Researcher: The target is protein MIX23 from Pterygota: MAALCLDFLGFQEALKKMRDVDDKIIYALNALPTESFKGQVNSESTCRDLYAKLQESHLARQESIRSCITISASNLKKLREKRETQPDDVDTDNQFRAEQRKLRVLQAELNVEDIIKDRSYKTFNERCRSYFHAGQ

The starting antibody Fv, numbered sequentially along each chain, is: VH: QITLKESGPTLVKPTQTLTLTCTFSGFSLSTGIEVASWIRQPPGKALEWLALISLSDKEYNNPSLKSRLTVTKDTSKNQVVLTMTNMDPVDTATYYCARVFPFGNPDYWGQGTLVTVSS VL: DIQMTQSPSSLSTSVGDRVTITCRASQGIEKFLAWYQQKPGKAPKLLIYEASRLQSGVASRFSGSGSGTDFTFTISSLQPEDVATYFCQQADDTSFTFGQGTKLEIK

Predicted structure:
Amino acid sequence: MAALCLDFLGFQEALKKMRDVDDKIIYALNALPTESFKGQVNSESTCRDLYAKLQESHLARQESIRSCITISASNLKKLREKRETQPDDVDTDNQFRAEQRKLRVLQAELNVEDIIKDRSYKTFNERCRSYFHAGQ
Amino acid sequence: QITLKESGPTLVKPTQTLTLTCTFSGFSLSTGIEVASWIRQPPGKALEWLALISLSDKEYNNPSLKSRLTVTKDTSKNQVVLTMTNMDPVDTATYYCARVFPFGNPDYWGQGTLVTVSS
Amino acid sequence: DIQMTQSPSSLSTSVGDRVTITCRASQGIEKFLAWYQQKPGKAPKLLIYEASRLQSGVASRFSGSGSGTDFTFTISSLQPEDVATYFCQQADDTSFTFGQGTKLEIK
């Protein structure tokens, strides 16, 4: 079982806190001065650093969500096999349904990451494109 | 550049309590998704997993040592603290702290600290 | 606890040779297995996780395979810097059990 997913509510709260930090980084990117401003010499470095932070955070969250999905799928397989050998066990059925709900939540969390990734890329291109290009 | 560093005593007498501190750099215990753990290795022997502290401060400790272990987290100092009671010469080992990501695998380790338990 | 049994316990071979180390779990652990390298006086270094996924920054000569109970770690062409002890570790349950290790030496 992945250590991150042992405490699922704690994991969800950690994702929220990290995404709140990402929101502040997006705000900082949108506040950068225009190309004609004297401080623009440092704007390339700032854009590079802020976008790198957004990419790093997204990849870390994405990998952690995927690992939790992998573990939840493994747990469902084990619970399905147990239901076949103990078909009237209410506890096993309740655990199976709870794990299904967890998996659906995790898949939704992964979809949220796709949205955040697209936002980060769009903001970077709109605010920073004159300095360098990021891959799509 | 994630780094971890263990600190604490290197010599402990039998029956005393060991307290080790792990200080993290390169990520934040308050806003990250990384989980911290403690592992030990007696000289010339296999690694033994000791404990882990979850994102919401729940402890998951090695059952054979559970009554002796306490793990706490101080997010303001970016530190995790291991306390191990009633030390015995068989507990002589190098103690490591580690980041665990993504599948319960320690991916970044501290340098380790050798703790010797003797009179 | 899930017991992890490594084989061989030690191995002596030549630079350029293919090295194979095996790890067997006492029960099915799917693909939740990792491999570590530990050099004398140093902390372990994660090489492979999820049985076959190479950790970032790890040389491509290292590989892993297997699922269930039987796992294999391979160095395709041994280099002098690969002298170390290698450990497997299961992450299927919260015991996180390590193998006893395989000491690798160069002839």
């Amino acid at each position: 079982m992945a250590a991150l997913c042992l405490d699922f509510l704690g994991f969800q709260e950690a994702l929220k806190k990290m995404r709140d930090v990402d929101d502040k980084i997006i705000y900082a990117l949108n506040a950068l001065p225009t190309e004609s401003f004297k401080g623009q010499v440092n704007s390339e470095s700032t854009c590079r650093d802020l976008y790198a932070k957004l990419q790093e955070s997204h990849l870390a969250r994405q990998e952690s969500i995927r690992s939790c999905i992998t573990i939840s799928a493994s747990n469902l397989k084990k619970l399905r096999e147990k239901r076949e050998t103990q078909p009237d066990d209410v506890d096993t059925d309740n655990q199976f349904r709870a794990e299904q709900r967890k998996l659906r939540v995790l898949q939704a969390e992964l979809n949220v990451e796709d949205i955040i990734k697209d936002r980060s890329y769009k903001t970077f291109n709109e605010r920073c494109r004159s300095y360098f290009h990021a891959g799509q | 550049q994630i780094t971890l560093k263990e600190s604490g005593p290197t010599l402990v007498k039998p029956t005393q309590t060991l307290t080790l501190t792990c200080t993290f750099s390169g990520f934040s215990l308050s806003t990250g998704i990384e989980v911290a753990s403690w592992i030990r290795q007696p000289p010339g022997k296999a690694l033994e997993w000791l404990a882990l502290i979850s994102l919401s401060d729940k402890e998951y400790n090695n059952p054979s040592l559970k009554s002796r272990l306490t793990v706490t987290k101080d997010t303001s100092k970016n530190q995790v603290v291991l306390t191990m009671t009633n030390m015995d010469p068989v507990d002589t080992a190098t103690y490591y702290c580690a980041r665990v990501f993504p599948f319960g695998n320690p991916d970044y380790w501290g340098q380790g600290t050798l703790v010797t338990v003797s009179s | 606890d899930i017991q992890m049994t490594q084989s061989p316990s030690s191995l002596s071979t030549s630079v350029g040779d293919r090295v194979t180390i095996t790890c067997r779990a006492s029960q099915g652990i799917e693909k939740f297995l990792a491999w570590y390298q530990q050099k004398p006086g140093k902390a372990p270094k994660l090489l492979i996780y999820e049985a076959s996924r190479l950790q970032s920054g790890v040389a491509s000569r290292f590989s892993g395979s297997g699922s269930g109970t039987d796992f294999t770690f391979t160095i395709s062409s041994l280099q002098p810097e690969d002298v170390a002890t290698y450990f497997c570790q299961q992450a299927d349950d919260t015991s996180f059990t390590f193998g006893q290790g395989t000491k690798l030496e160069i002839k």

Modeller: All structures and effects on binding here come from a prediction model, not from laboratory measurement.

Researcher: What happens with heavy-chain L52G and L55F, both in CDR-H2?

Modeller: This mutant ranks far worse than the starting design, which remains the current lead. Heavy-chain L52 only grazes target A3 and L6, while L55 rests against target G10 and F11. The mutant cannot be placed reliably, so its contacts are unknown. Glycine may loosen the loop, or phenylalanine may fit poorly.

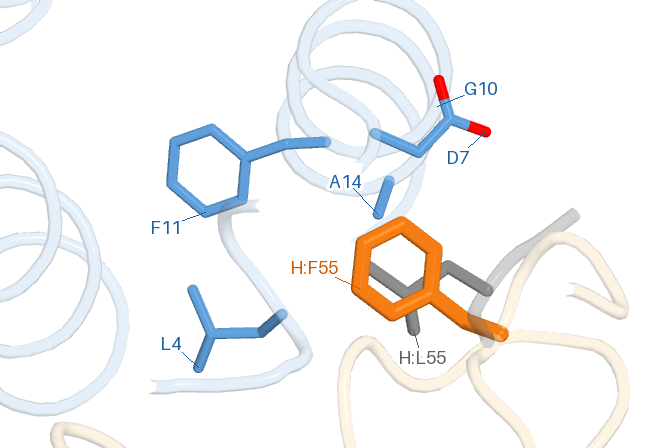
Heavy-chain L55F is shown with target L4, D7, G10, F11 and A14, with the old side chain gray, the new one orange and the target residues blue. Here and below, any dashes link polar atoms that lie close in one sampled model; the discussion ignores those that don't recur across predictions.

Researcher: How about heavy-chain S54I in CDR-H2 with light-chain D92F in CDR-L3?

Modeller: The pair is disfavored by the calculation. Heavy-chain S54 hydrogen-bonds to target D7, and light-chain D92 makes a salt bridge with target K78 and a backbone hydrogen bond with target M1. The hydrophobic replacements make only glancing contacts, and packing shifts elsewhere. Losing those polar bonds probably explains the decline.

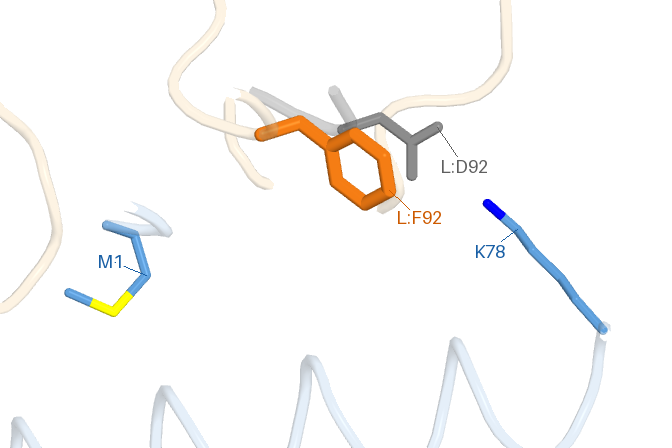
Light-chain D92F is shown beside target M1 and K78.

Researcher: And heavy-chain S30Y, L52W and P102M with light-chain F96V?

Modeller: That is a far poorer predicted binder, with no dependable placement. In the current lead, heavy-chain P102 in CDR-H3 lies against target E63, and its backbone bonds to target S67. The other three positions hardly reach the target. Removing proline could relax the loop, and tryptophan could crowd its neighbors, but no single swap can be blamed.

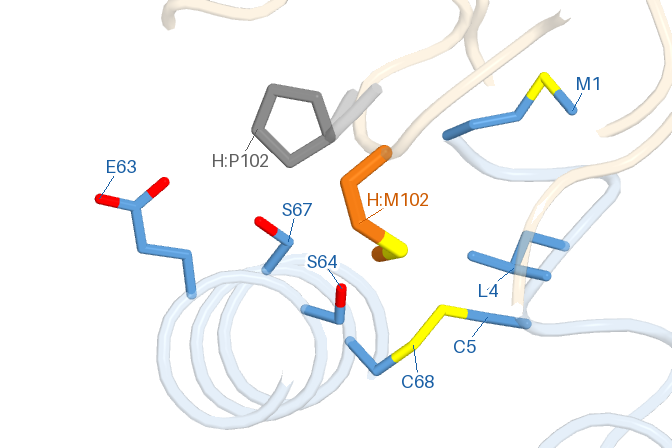
Heavy-chain P102M appears among target residues including L4, E63, S64 and S67.

Researcher: What do heavy-chain S54R and P102S do?

Modeller: They come out far behind in the prediction. The swaps alter the serine bonded to target D7 and the proline beside target E63 and S67, and no trustworthy pose emerges. Arginine complements aspartate in charge, but it may be too long for the space serine occupies.

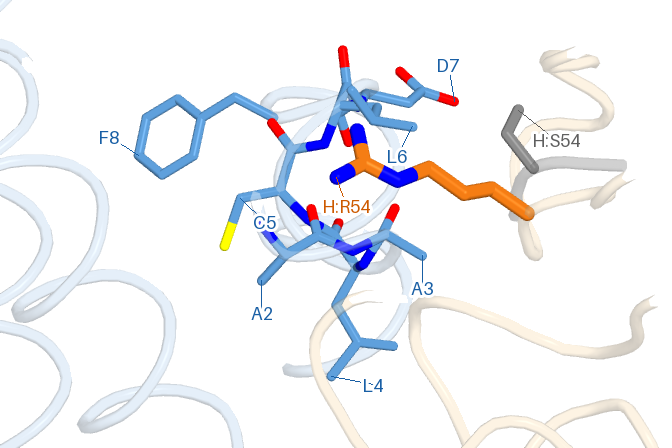
Heavy-chain S54R, laid onto the current lead's pose, is shown with target residues A2 through F8.

Researcher: What about heavy-chain T31I and I33L with light-chain E30D and F96L?

Modeller: This mutant is favored by the calculation and becomes the current lead, with all four swaps carried forward. In CDR-H1, T31 only brushes target M18, whereas I31 packs against target M18 and V21. Heavy-chain L33 keeps isoleucine's contacts with target A14 and M18, gives up A60, and adds F11, L15 and R61. Light-chain D30 in CDR-L1 preserves the hydrogen bond to target S74, while L96 in CDR-L3 loses a faint contact with target M1. Fuller coverage of the hydrophobic helical patch around target M18 is the likeliest benefit, though no swap is isolated.

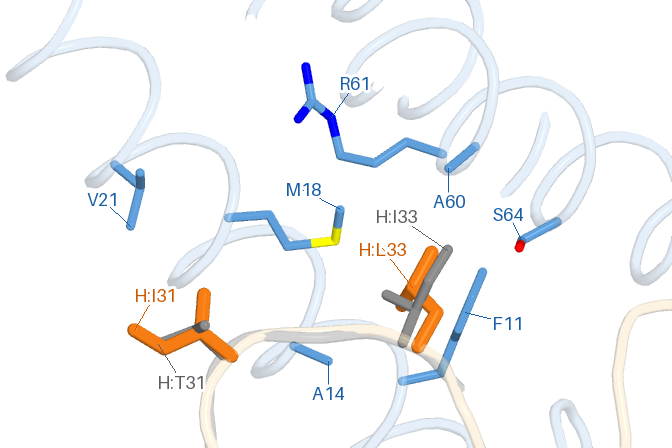
Heavy-chain I33L and T31I are shown with target F11, A14, M18, V21, A60, R61 and S64.

Researcher: From there, how do heavy-chain S54D and S56V fare with light-chain R53N and D92E?

Modeller: They are predicted to be severely damaging, and the mutant's pose is unresolved. In the current lead, both serines hydrogen-bond to target D7, while light-chain R53 in CDR-L2 and D92 form salt bridges with target E63 and K78, respectively. Plausibly, the new aspartate repels target D7, valine cannot stand in for a hydroxyl, and asparagine forfeits a charge pair.

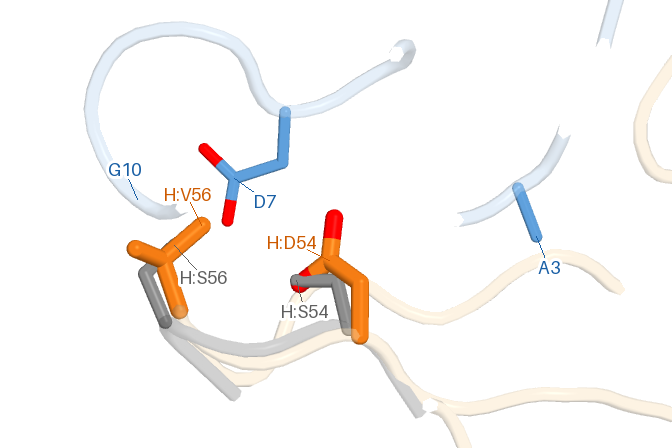
Heavy-chain S56V and S54D, laid onto the current lead's pose, are shown with target A3, D7 and G10.

Researcher: And heavy-chain G32D in CDR-H1 with F101D in CDR-H3?

Modeller: The mutant ranks worse. The glycine lightly touches target A14 and M18, and the phenylalanine skims target A60, E63 and S64. Neither aspartate holds a steady contact. Heavy-chain P102 gains packing, but heavy-chain I31 loses target V21. An acid may be unwelcome near the hydrophobic patch or near target E63.

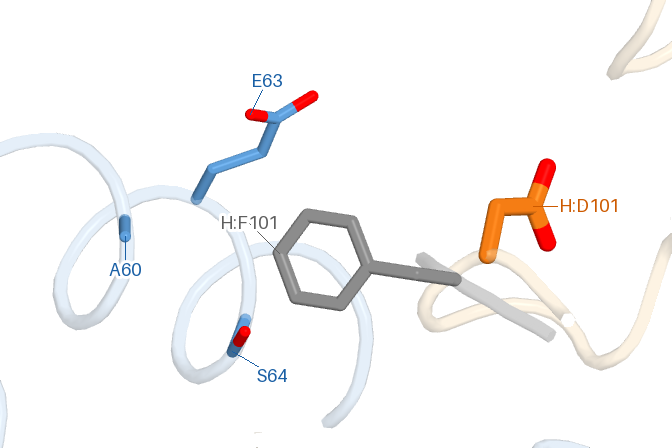
Heavy-chain F101D is shown with target A60, E63 and S64.

Researcher: What comes of heavy-chain V35I and F103W?

Modeller: They are predicted to be tolerated, ranking about level, so the current lead stays. In CDR-H1, I35 adds target A3 to valine's contact with target L4. In CDR-H3, W103 keeps the packing against target S67 and T70, and also touches and hydrogen-bonds to target E63. The contacts do not explain why these additions bring no gain.

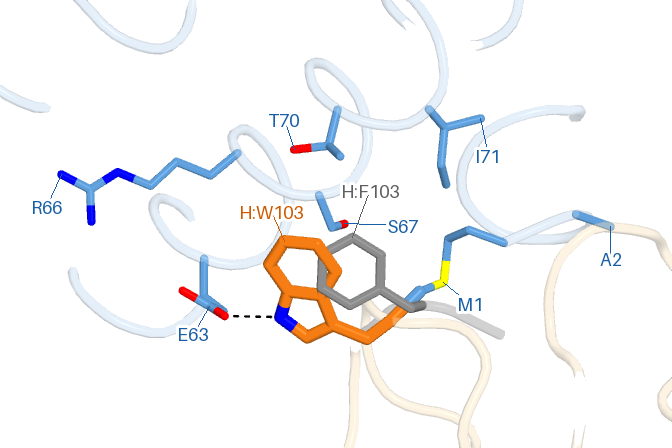
Heavy-chain F103W appears with target residues including E63, R66, S67, T70 and I71.

Researcher: How about heavy-chain L55Y with the light-chain framework swap Y49H?

Modeller: The prediction is essentially unchanged, and neither swap is kept. Tyrosine retains leucine's contacts with target L4, G10 and F11, reaches A14, and bonds to the L4 backbone. However, the CDR-H2 serines lose some contact with target D7, light-chain H49 loses a slight touch on target E63, and light-chain R53 sits near the like-charged target R66. Gains and losses may cancel.

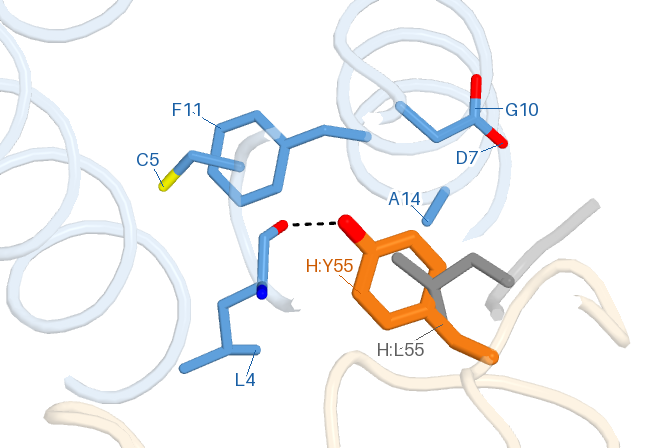
Heavy-chain L55Y is shown with target L4, C5, D7, G10, F11 and A14.

Researcher: What of heavy-chain L33S, F101L and P102Y with light-chain F32Q?

Modeller: The calculation strongly disfavors them and finds no reliable pose. In the current lead, heavy-chain L33 covers the patch around target M18, heavy-chain F101 and P102 sit by target E63, and light-chain F32 in CDR-L1 lies on target T70, I71 and S74. Serine and glutamine would presumably sacrifice hydrophobic packing on both chains, while CDR-H3 may change shape.

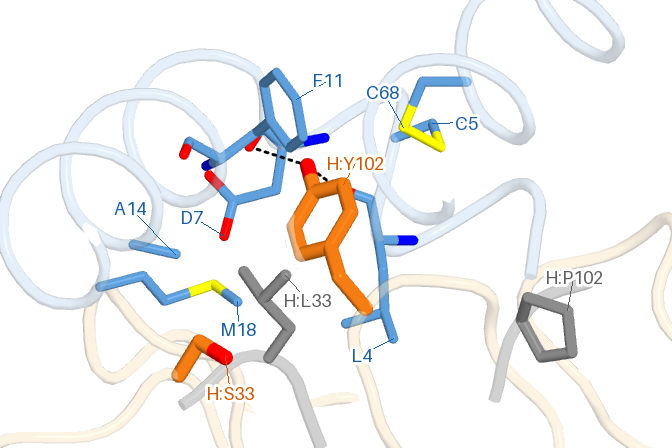
Heavy-chain L33S and P102Y appear with target residues including L4, F11, A14, M18 and C68.

Researcher: And heavy-chain G32W, L52M and S54N with light-chain T94Q?

Modeller: This mutant ranks far worse, and its placement is too uncertain to assign contacts. In the current lead, heavy-chain G32 is close to target A14 and M18, heavy-chain L52 meets target A3, and light-chain T94 in CDR-L3 meets target L6. Tryptophan may not fit where glycine sits, and asparagine may disturb the bond that serine makes to target D7.

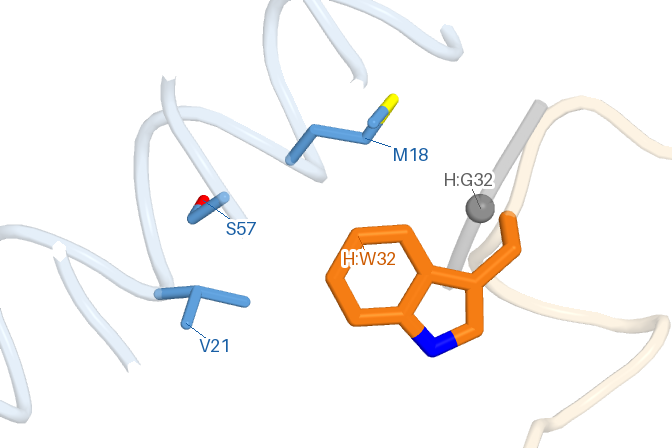
Heavy-chain G32W is shown with target M18, V21 and S57.

Researcher: How does heavy-chain S56R do with light-chain D92Y?

Modeller: It comes out behind in the prediction. Arginine keeps the backbone bond to target D7, replaces serine's side-chain hydrogen bond with a salt bridge, and packs against target D7, L9 and G10. Yet heavy-chain K58 loses its own bridge to that aspartate, and heavy-chain L55 loses target F11. Tyrosine trades the salt bridge with target K78 for a hydrogen bond and packing. The new charge pair may merely displace an existing one while another is surrendered.

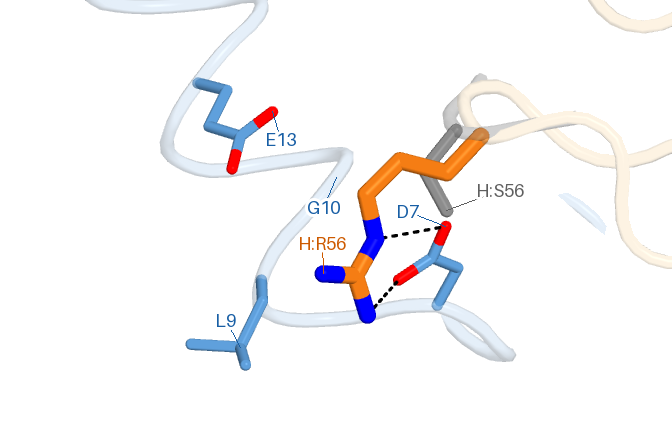
Heavy-chain S56R is shown with target D7, L9, G10 and E13.

Researcher: What about heavy-chain L55H and F103L?

Modeller: That is a poorer predicted binder. Histidine, like tyrosine before it, keeps leucine's packing and bonds to the target L4 backbone. Heavy-chain L103 still meets target S67 but exchanges T70 for I71. Meanwhile, heavy-chain S54 loses its hydrogen bond and packing with target D7, and heavy-chain L33 loses target L15. These indirect losses may outweigh the new bond.

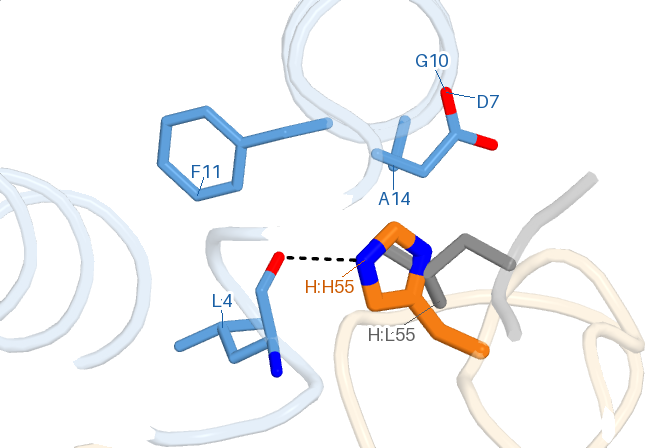
Heavy-chain L55H is shown with target L4, D7, G10, F11 and A14.

Researcher: And heavy-chain E34Y in CDR-H1 with light-chain A91S in CDR-L3?

Modeller: The pair is predicted to be advantageous, and this mutant becomes the current lead. The glutamate has no steady target contact, and tyrosine just reaches target A60. Serine, like alanine, only grazes target M1 and A2. Heavy-chain F101 regains packing against target E63, but such small changes do not clearly explain the improvement.

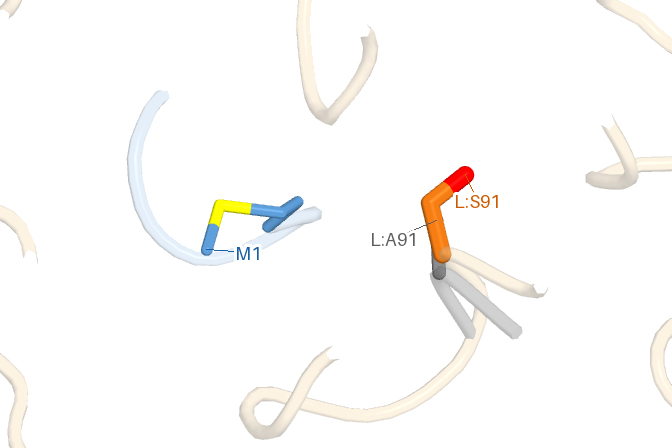
Light-chain A91S is shown beside target M1.

Researcher: Which design is best overall?

Modeller: The one carrying heavy-chain T31I, I33L and E34Y with light-chain E30D, A91S and F96L. It ranks far better than the start, and its predicted interface is moderately confident. Its sequence is: VH: QITLKESGPTLVKPTQTLTLTCTFSGFSLSIGLYVASWIRQPPGKALEWLALISLSDKEYNNPSLKSRLTVTKDTSKNQVVLTMTNMDPVDTATYYCARVFPFGNPDYWGQGTLVTVSS VL: DIQMTQSPSSLSTSVGDRVTITCRASQGIDKFLAWYQQKPGKAPKLLIYEASRLQSGVASRFSGSGSGTDFTFTISSLQPEDVATYFCQQSDDTSLTFGQGTKLEIK

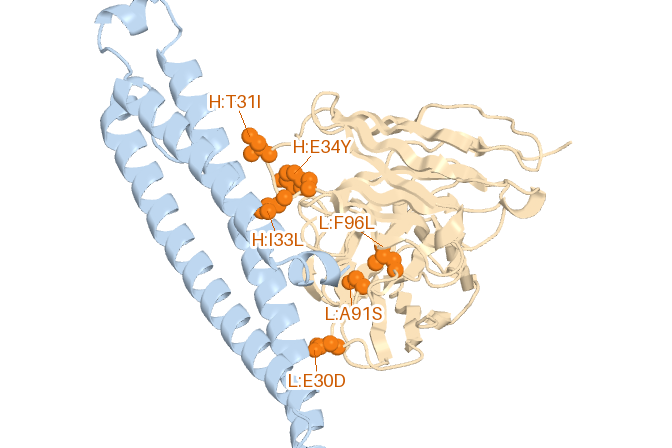
The whole final complex is shown with the target pale blue, the binder pale orange and the side chains that differ from the start as orange spheres.

Researcher: So what does this target want from a binder?

Modeller: Every mutant combines swaps, so preferences at single positions are inferences. On the heavy chain, the predictions favor aliphatic side chains at 31 and 33 against target F11, L15, M18 and V21, and small hydrogen-bonding serines at 54 and 56 for target D7. Heavy-chain 55 suits leucine against target F11, with tyrosine tolerated. Heavy-chain F101, P102 and an aromatic residue at 103 cover the target helix from A60 to I71.

On the light chain, they favor F32 against target T70, I71 and S74, an acid at 30 bonding to target S74, R53 paired with target E63, and D92 paired with target K78. In the best design, light-chain Y49 also bonds to target E63, and the light-chain D93 backbone to target M1.

The predictions argue against combinations that replace the serines facing target D7, put acids at heavy-chain 32 and 101, remove the CDR-H3 proline, or make heavy-chain 33 and light-chain 32 polar. They favor extending hydrophobic coverage around target M18 while preserving the polar bonds to target D7, E63 and K78.